Mutating a minibinder against enolase

The target was a eukaryotic enolase.

Target sequence: MTIQKVHAREIVDSRGNPTVEVEITTDKGMFRSAVPSGASTGAHEACELRDDDKSRYCGKGCLQAVKNVNTIIAPGLIGKDELKQAELDKMMCDLDGTKNKSKLGANAILGCSMAISKAAAARRGIPLYKYIA

Starting binder sequence: GLKREKAREAFREVFPDGSEEEFEEVIELISEHRELFEAFLENDFESPLEAITALILFLEEKPELGILLAKDGSFSHEKYFEMFEAILDYIN

Structure prediction before any mutation:
Amino acid sequence: MTIQKVHAREIVDSRGNPTVEVEITTDKGMFRSAVPSGASTGAHEACELRDDDKSRYCGKGCLQAVKNVNTIIAPGLIGKDELKQAELDKMMCDLDGTKNKSKLGANAILGCSMAISKAAAARRGIPLYKYIA
Amino acid sequence: GLKREKAREAFREVFPDGSEEEFEEVIELISEHRELFEAFLENDFESPLEAITALILFLEEKPELGILLAKDGSFSHEKYFEMFEAILDYIN
Repeated sequence: MTIQKVHAREIVDSRGNPTVEVEITTDKGMFRSAVPSGASTGAHEACELRDDDKSRYCGKGCLQAVKNVNTIIAPGLIGKDELKQAELDKMMCDLDGTKNKSKLGANAILGCSMAISKAAAARRGIPLYKYIA
Repeated sequence: GLKREKAREAFREVFPDGSEEEFEEVIELISEHRELFEAFLENDFESPLEAITALILFLEEKPELGILLAKDGSFSHEKYFEMFEAILDYIN
């Protein structure tokens, strides 16, 4: 069984900030993860991709990161085994090609990584907290 | 004591604007879920992305843990792990 569909969208989080939500579909269902504001920027390791379009969300929009998921990352994930978390995480980082994930966006990659983990836990038939342990 | 001071310093690395009251609330929260935090910290993550993914999903697992997600736009999984370790060491 494999990843059947990957779709990202811009949503507004509970703090009123735009962020990336990634939805992955397998035969076990649909698994959604929203990137918490700031979570993908870790102090020295990652760059959130923001649109810098001041007419939207004071420049904090993330439509480019959403587009990167839907057009670049998603095709690479379709047909892959969600149980292969490390392999898929590496593939996404390789698609970006930068040390700080500035090309595709750390938010785009993190959103996909989290959704993959939820789908994998469901594949294994165990609660998420046991899967990540 | 020294363990409490280390815990406060680690707390302030995650929450620079955090109050002493918030520090006490975080201590109590971790103490109430001690075994869960200890189990989480036993993980050996192979990459920063794996660690960040796991941390976020761990903190989202229970609503009460959600207060531990940073508000200030700065996020470091390493600082979170250090804070968890320091507070658990103090609680011990």

All structures and outcomes here came from computer prediction, and none was measured at the bench.

The first variant put E85D into the starting design, which served as the initial template. Binder E85 sat in helix 4 and had no stable contact with enolase. In silico, the variant was about level with the template and was not kept. D85 made no contact either, so shortening an acid away from the interface probably mattered little.

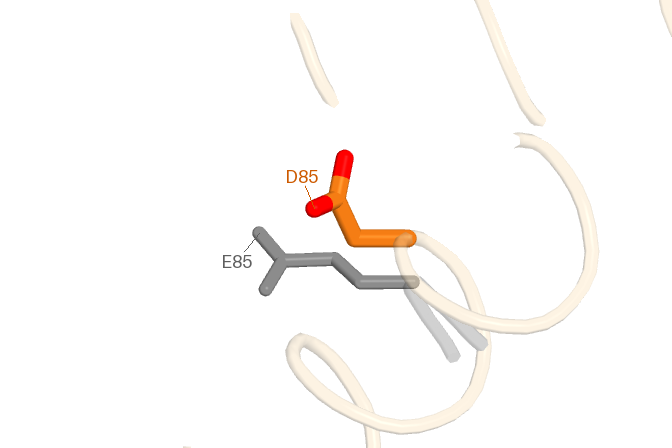
Close-up of E85D with the old side chain in gray and the new one in orange; target residues, blue in these views, are too distant to appear. Here and below, any dashes link polar atoms that lie close in one sampled model; the text counts only contacts that most of the models share.

E46M changed a binder loop residue that also lacked a steady target contact. This variant underperformed badly, and no reliable pose was predicted. The contacts did not explain it, though trading an exposed charge for a greasy methionine may have disturbed the loop before helix 3.

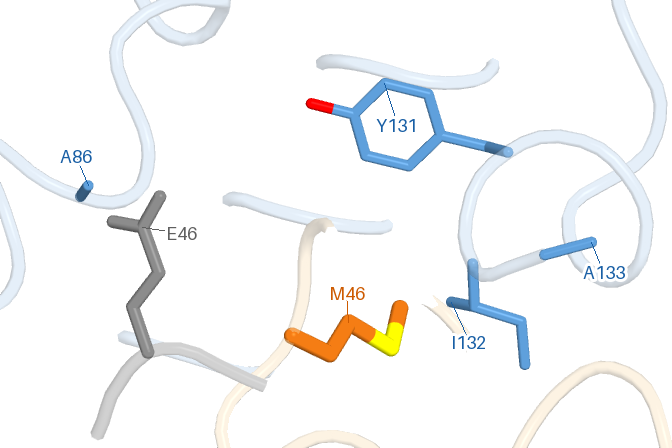
E46M with target A86, Y131, I132 and A133.

Next came L49P, L69I and F75I together. Binder L49, in helix 3, packed against target D89, I109, L110 and S113. In a binder loop, L69 grazed target P36 and F75 rested on target G38 and A39. The combination fell far below the template, with no trustworthy pose. Proline was my main suspect, since it removed a well-packed leucine and constrained the backbone, but the mutations were not separated.

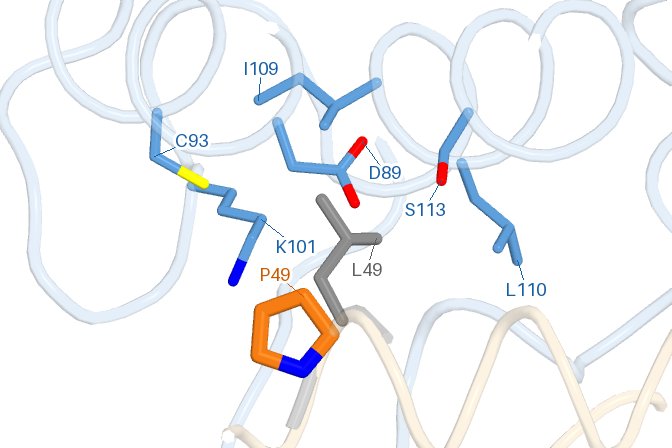
L49P with target D89, C93, I109, L110 and S113.

Another variant combined I52Q, I56V and F75Y. In binder helix 3, I52 touched target L110, and I56 touched target P36, A39, L110 and M114. Binder F75 lay on target G38 and A39. This set outperformed the template in silico and replaced it. Q52 hydrogen-bonded to the backbone of target A39, V56 kept its predecessor's partners except L110, and Y75 packed on target A39. Binder F58 also picked up target I132. An amide suits a loop with exposed backbone, so the new bond plausibly helped, although the gain belonged to the whole set.

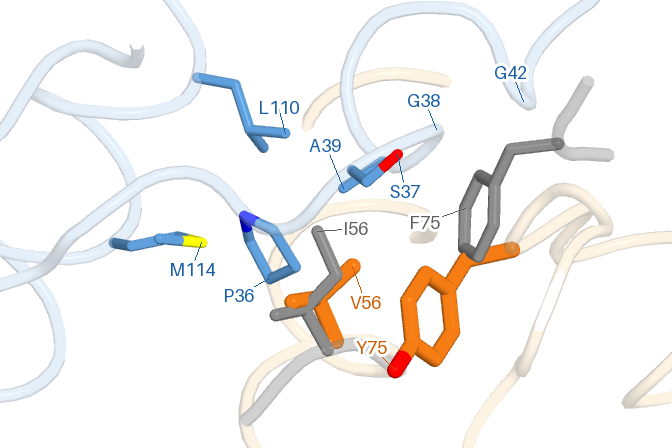
I56V and F75Y with target P36, G38, A39, L110 and M114.

L36I and L57G followed. Binder L36, in helix 2, only brushed target Y129, while L57, in helix 3, packed against target M114, L128 and I132. The pair underperformed. I36 now packed on Y129 and binder F40 on I132, but G57 hardly reached L128 and I132. Binder V56 lost target A39, and binder F58 lost I132. Glycine probably left a hollow over this hydrophobic patch and loosened the helix.

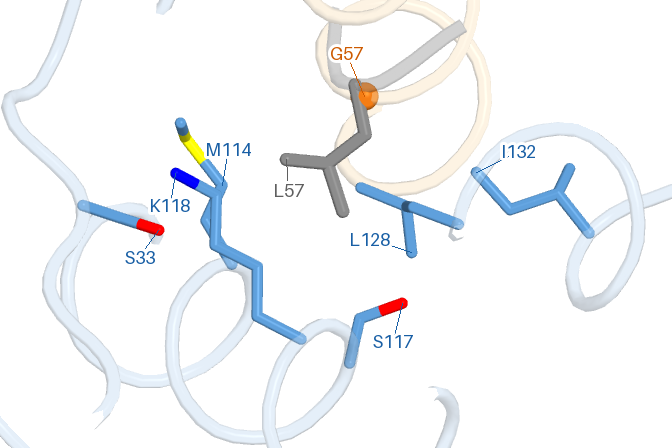
L57G with target M114, K118, L128 and I132.

Q52I, L57W and K71Q were then tried together. Binder Q52 held the backbone bond to target A39, L57 covered target M114, L128 and I132, and loop residue K71 skimmed target R15. The variant underperformed by a wide margin and could not be placed with confidence. Isoleucine could not make the hydrogen bond, and tryptophan may have been too big for the leucine's space.

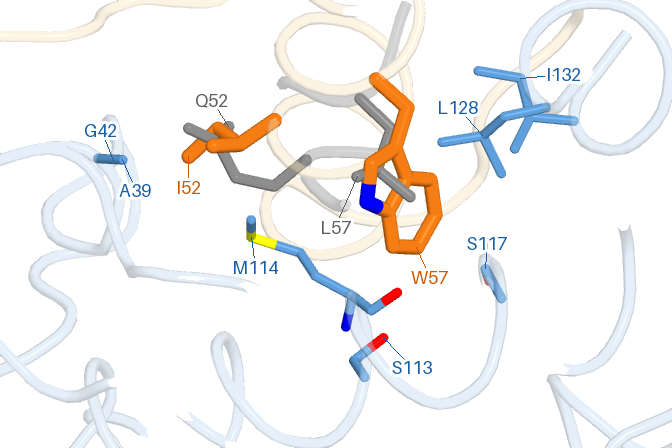
L57W and Q52I with target A39, M114, L128 and I132.

The next set was F40E, A54D and E61Y. Binder F40, in helix 2, lightly touched target I132 and A133, and A54, in helix 3, just reached I132. Binder E61 formed a salt bridge with target K118 and packed on L128. Performance in silico dropped steeply, and no dependable pose emerged. Placing acids beside a hydrophobic residue and removing a salt bridge could both have been costly.

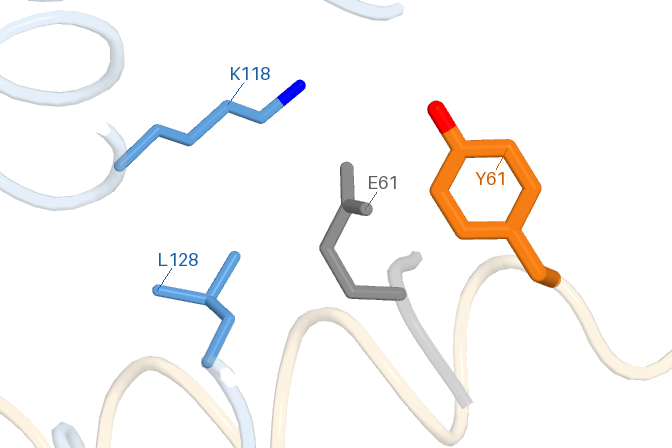
E61Y with target K118 and L128.

Q52Y alone replaced the binder glutamine bonded to the backbone of target A39. It heavily underperformed the template. Y52 made only glancing contact with target A39, E45 and L110, and the bond was gone. The rigid ring apparently could neither present a polar group where the amide had nor pack well enough to compensate.

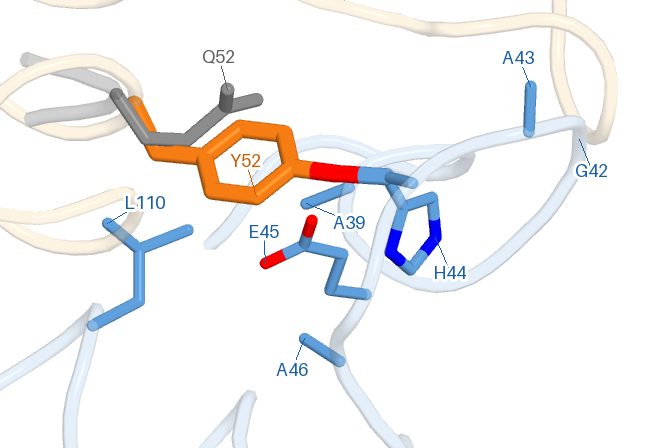
Q52Y with target A39, G42, E45 and L110.

K71Q was also tested alone, at the binder lysine that skimmed target R15. It roughly matched the template, which stayed in place. Q71 skimmed R15 too, and binder P48 gained a contact with target H44. This suggested that the earlier failure involving K71Q came from Q52I, L57W or both.

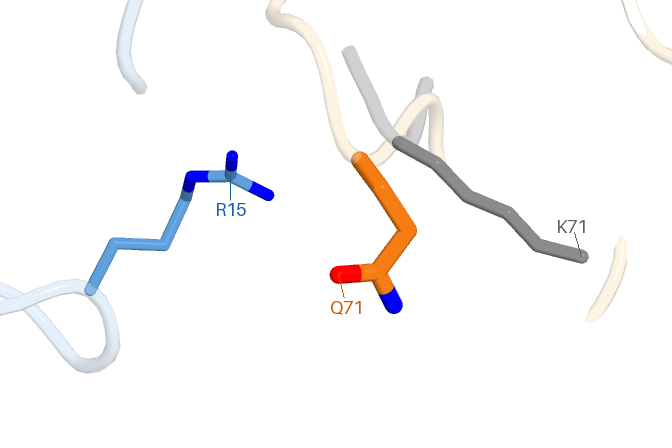
K71Q with target R15.

E61R reversed the charge of the binder residue that paired with target K118 and lay against L128. The result was severe underperformance, with no credible pose. Arginine would have faced a lysine, so attraction likely turned into repulsion.

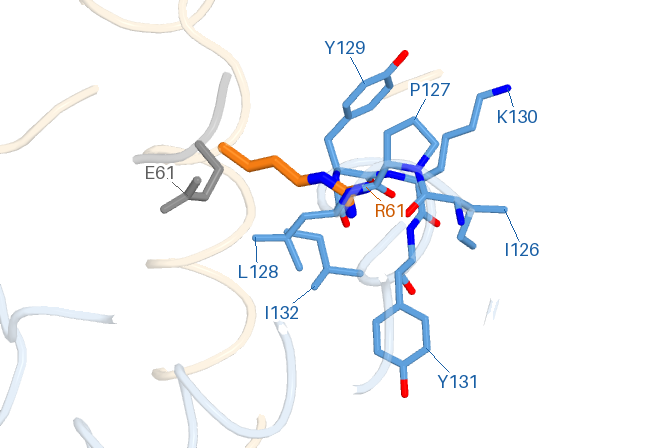
E61R with target L128, Y129, K130 and I132.

L59I in binder helix 3 was paired with K79L in helix 4. Neither original residue consistently touched the target. The variant outperformed the template and became the new one. Neither new side chain reached enolase, but binder L49 added target C93 to its partners. Any effect was presumably indirect, perhaps through the packing of the binder's own helices.

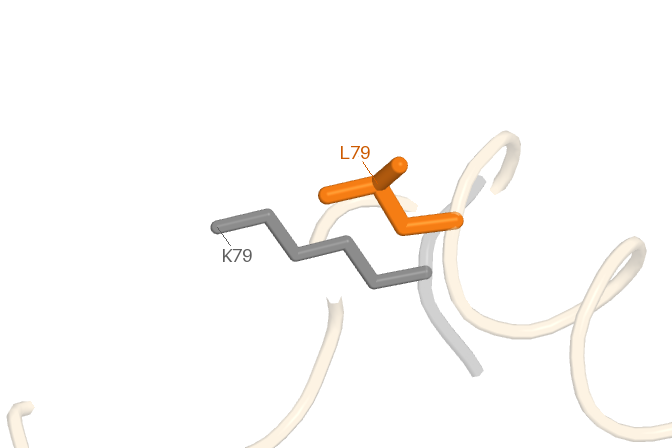
K79L, with no target residue near enough to draw.

Q52I returned, this time with F58I. Binder Q52 bonded to the backbone of target A39 and now also touched G42, while binder F58 packed on target I132. This variant did far worse in silico and yielded no reliable pose. The starting design had managed with I52, so the loss may have reflected the smaller side chain at 58, or a template that had come to depend on the glutamine.

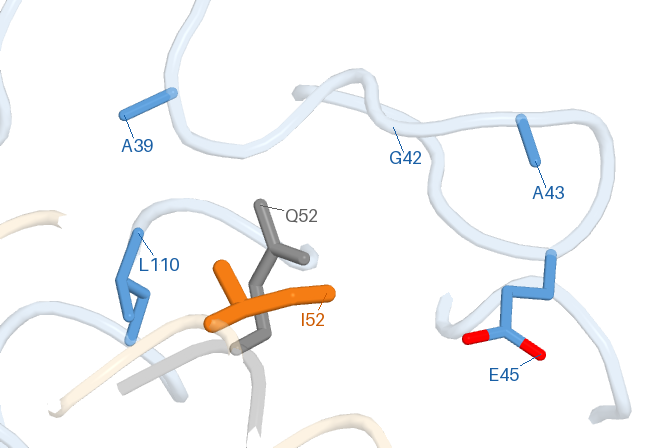
Q52I with target A39, G42, E45 and L110.

L69Q altered a binder loop leucine that by then had no steady target contact. It outperformed the template and was carried forward. Q69 had no steady contact either, so the interface offered no explanation. A polar side chain may simply have suited that loop better.

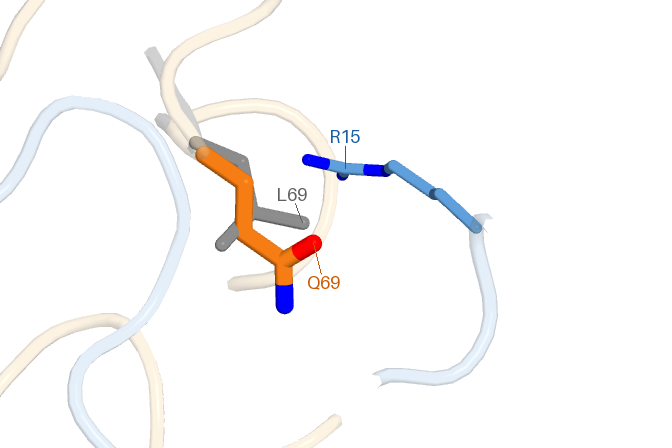
L69Q with target R15.

T53S and E61D each trimmed a side chain in binder helix 3. T53 hydrogen-bonded to target S113 and packed on S113 and M114, and E61 held target K118 and L128. Despite the conservative chemistry, the variant underperformed sharply. S53 kept the S113 bond and added one to the backbone of M114, but lost the packing. D61 still touched L128 but no longer paired with K118. Both threonine's methyl and glutamate's reach may have mattered.

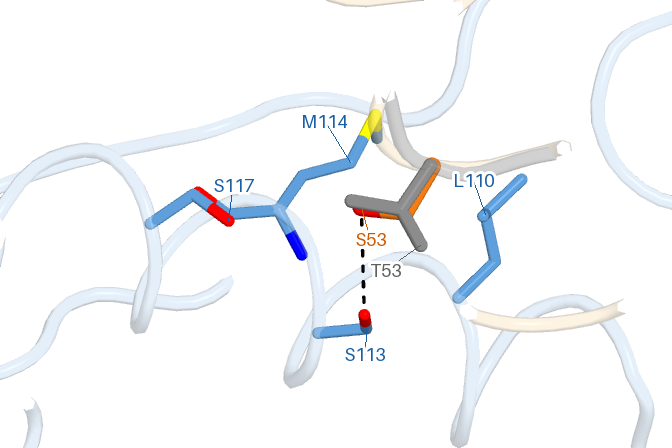
T53S with target L110, S113, M114 and S117.

Y75L, S76N and A86I came next. Binder Y75 made a backbone-to-backbone hydrogen bond with target G38 and packed on target A39. Binder S76 touched target G42 and bonded to its backbone, while binder A86, in helix 4, had no steady contact. The template came out ahead in silico. L75 preserved the tyrosine's interactions and I86 stayed off the target, but N76 touched G42 without bonding. Binder E61 also lost its packing and salt bridge with K118. The missing polar interactions were the likeliest cause.

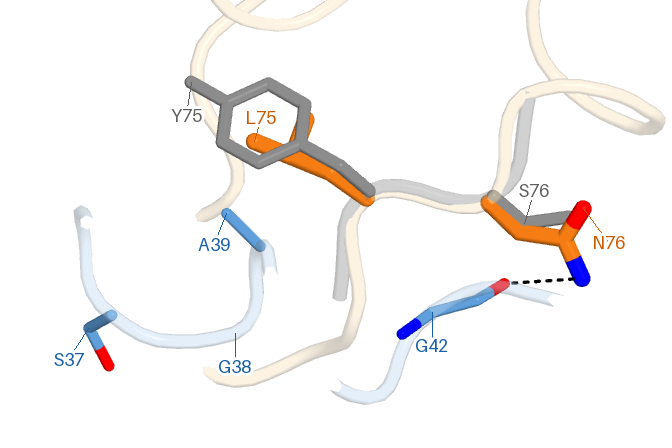
Y75L and S76N with target S37, G38, A39 and G42.

D44P changed a binder loop residue with no lasting target contact. The variant was on a par with the template and was not adopted. P44 stayed clear of enolase. Binder L36 gained target Y129, while binder A39 and F40 lost target A133 and I132, respectively. These shifts at the edge of the interface seemed to matter little overall.

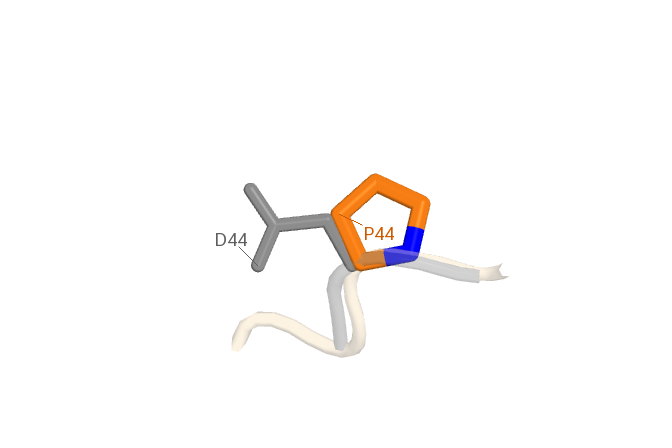
D44P, with no target residue within drawing range.

E46V, L49D and L57I were combined. Binder E46 now touched target A86, L49 sat among target D89, C93, I109, L110 and S113, and L57 lay on target M114 and I132. The variant underperformed drastically, and the binder moved to a different pose. V46 and D49 had no steady contacts, and I57 landed on target I72, P75 and L95. Aspartate in a largely hydrophobic site next to target D89 plausibly drove the binder away, though it was not tested alone.

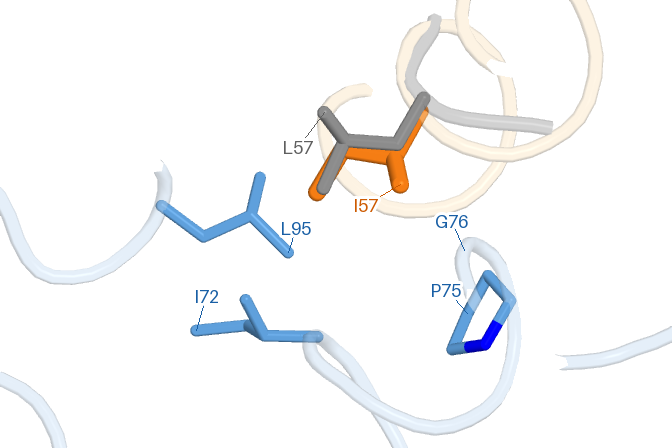
L57I with target I72, P75, G76 and L95.

Another variant carried N43L, L49F and V56D. Binder loop residue N43 hydrogen-bonded to the backbone of target I132, L49 filled its site by target I109 and L110, and V56 packed on target P36, A39 and M114. It ranked far below the template in silico, without a convincing pose. A lost hydrogen bond, an oversized ring and a buried charge were all possible causes.

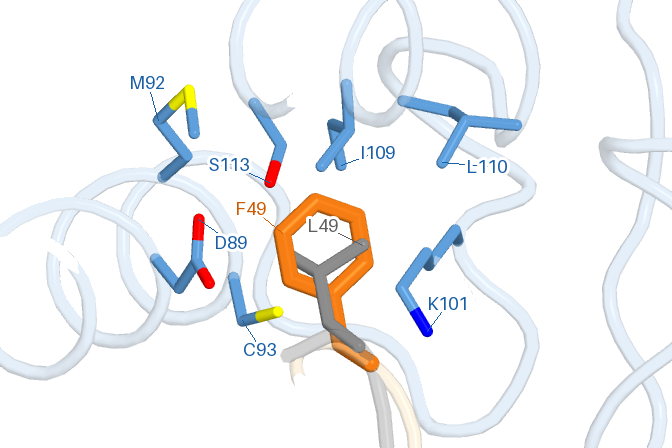
L49F with target D89, C93, I109, L110 and S113.

E50A was tried with Y75N. Binder E50, in helix 3, brushed target Q85, A86 and D89, and Y75 bonded to target G38 and packed on target A39. The pair underperformed greatly. A50 only grazed D89, and N75 kept the packing but lost the backbone bond. Binder K62 gained target Y129, while binder A39, F40 and E46 lost their contacts. Since leucine had preserved the G38 bond, a sizable nonpolar side chain may have helped position this loop, though E50A could have contributed to the drop.

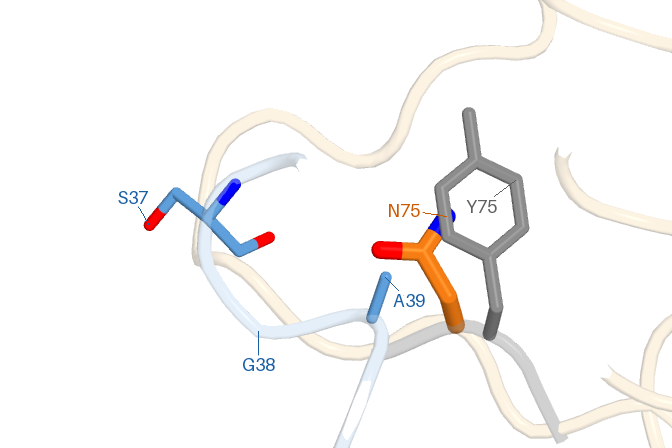
Y75N with target S37, G38 and A39.

The best design was the template established by L69Q, carrying I52Q, I56V, L59I, L69Q, F75Y and K79L. It far outperformed the starting design in silico, with a confidently predicted interface.

Final binder sequence: GLKREKAREAFREVFPDGSEEEFEEVIELISEHRELFEAFLENDFESPLEAQTALVLFIEEKPELGILQAKDGSYSHELYFEMFEAILDYIN

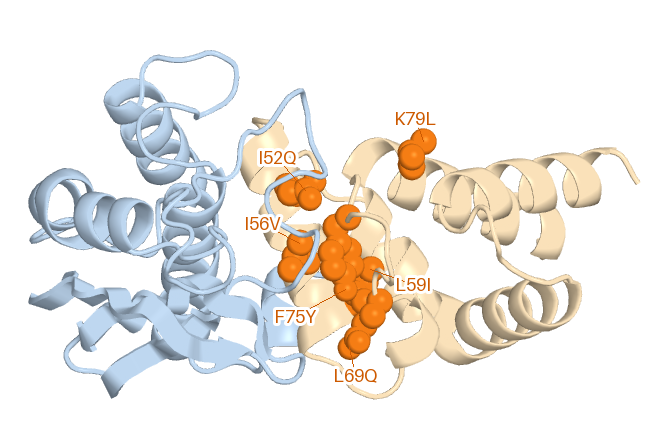
The final complex, with enolase in pale blue, the binder in pale orange and the mutated side chains as orange spheres.

Overall, the predictions favored a binder whose helix 3 laid moderately sized hydrophobic side chains on enolase: L49 by target C93, I109 and L110, V56 by target P36, A39 and M114, and L57 by target M114 and I132. Binder F40 and F58 added aromatic packing on I132.

Around that core, they favored polar groups with the right reach. Binder Q52, S76 and N43 bonded to the backbone of target A39, G42 and I132, respectively. Binder T53 paired with target S113, and a full-length glutamate at 61 met target K118. At binder position 75, tyrosine or leucine supported the backbone bond to target G38.

The changes to avoid, by these predictions, were tyrosine at binder position 52, arginine at 61 and methionine at 46, each costly alone. Charges, proline, glycine and larger rings at the hydrophobic core positions also looked unfavorable, but were seen only in combinations. Positions off the interface were worth exploring too, as glutamine at 69 and the I59 and L79 pair improved the prediction without steadily touching enolase.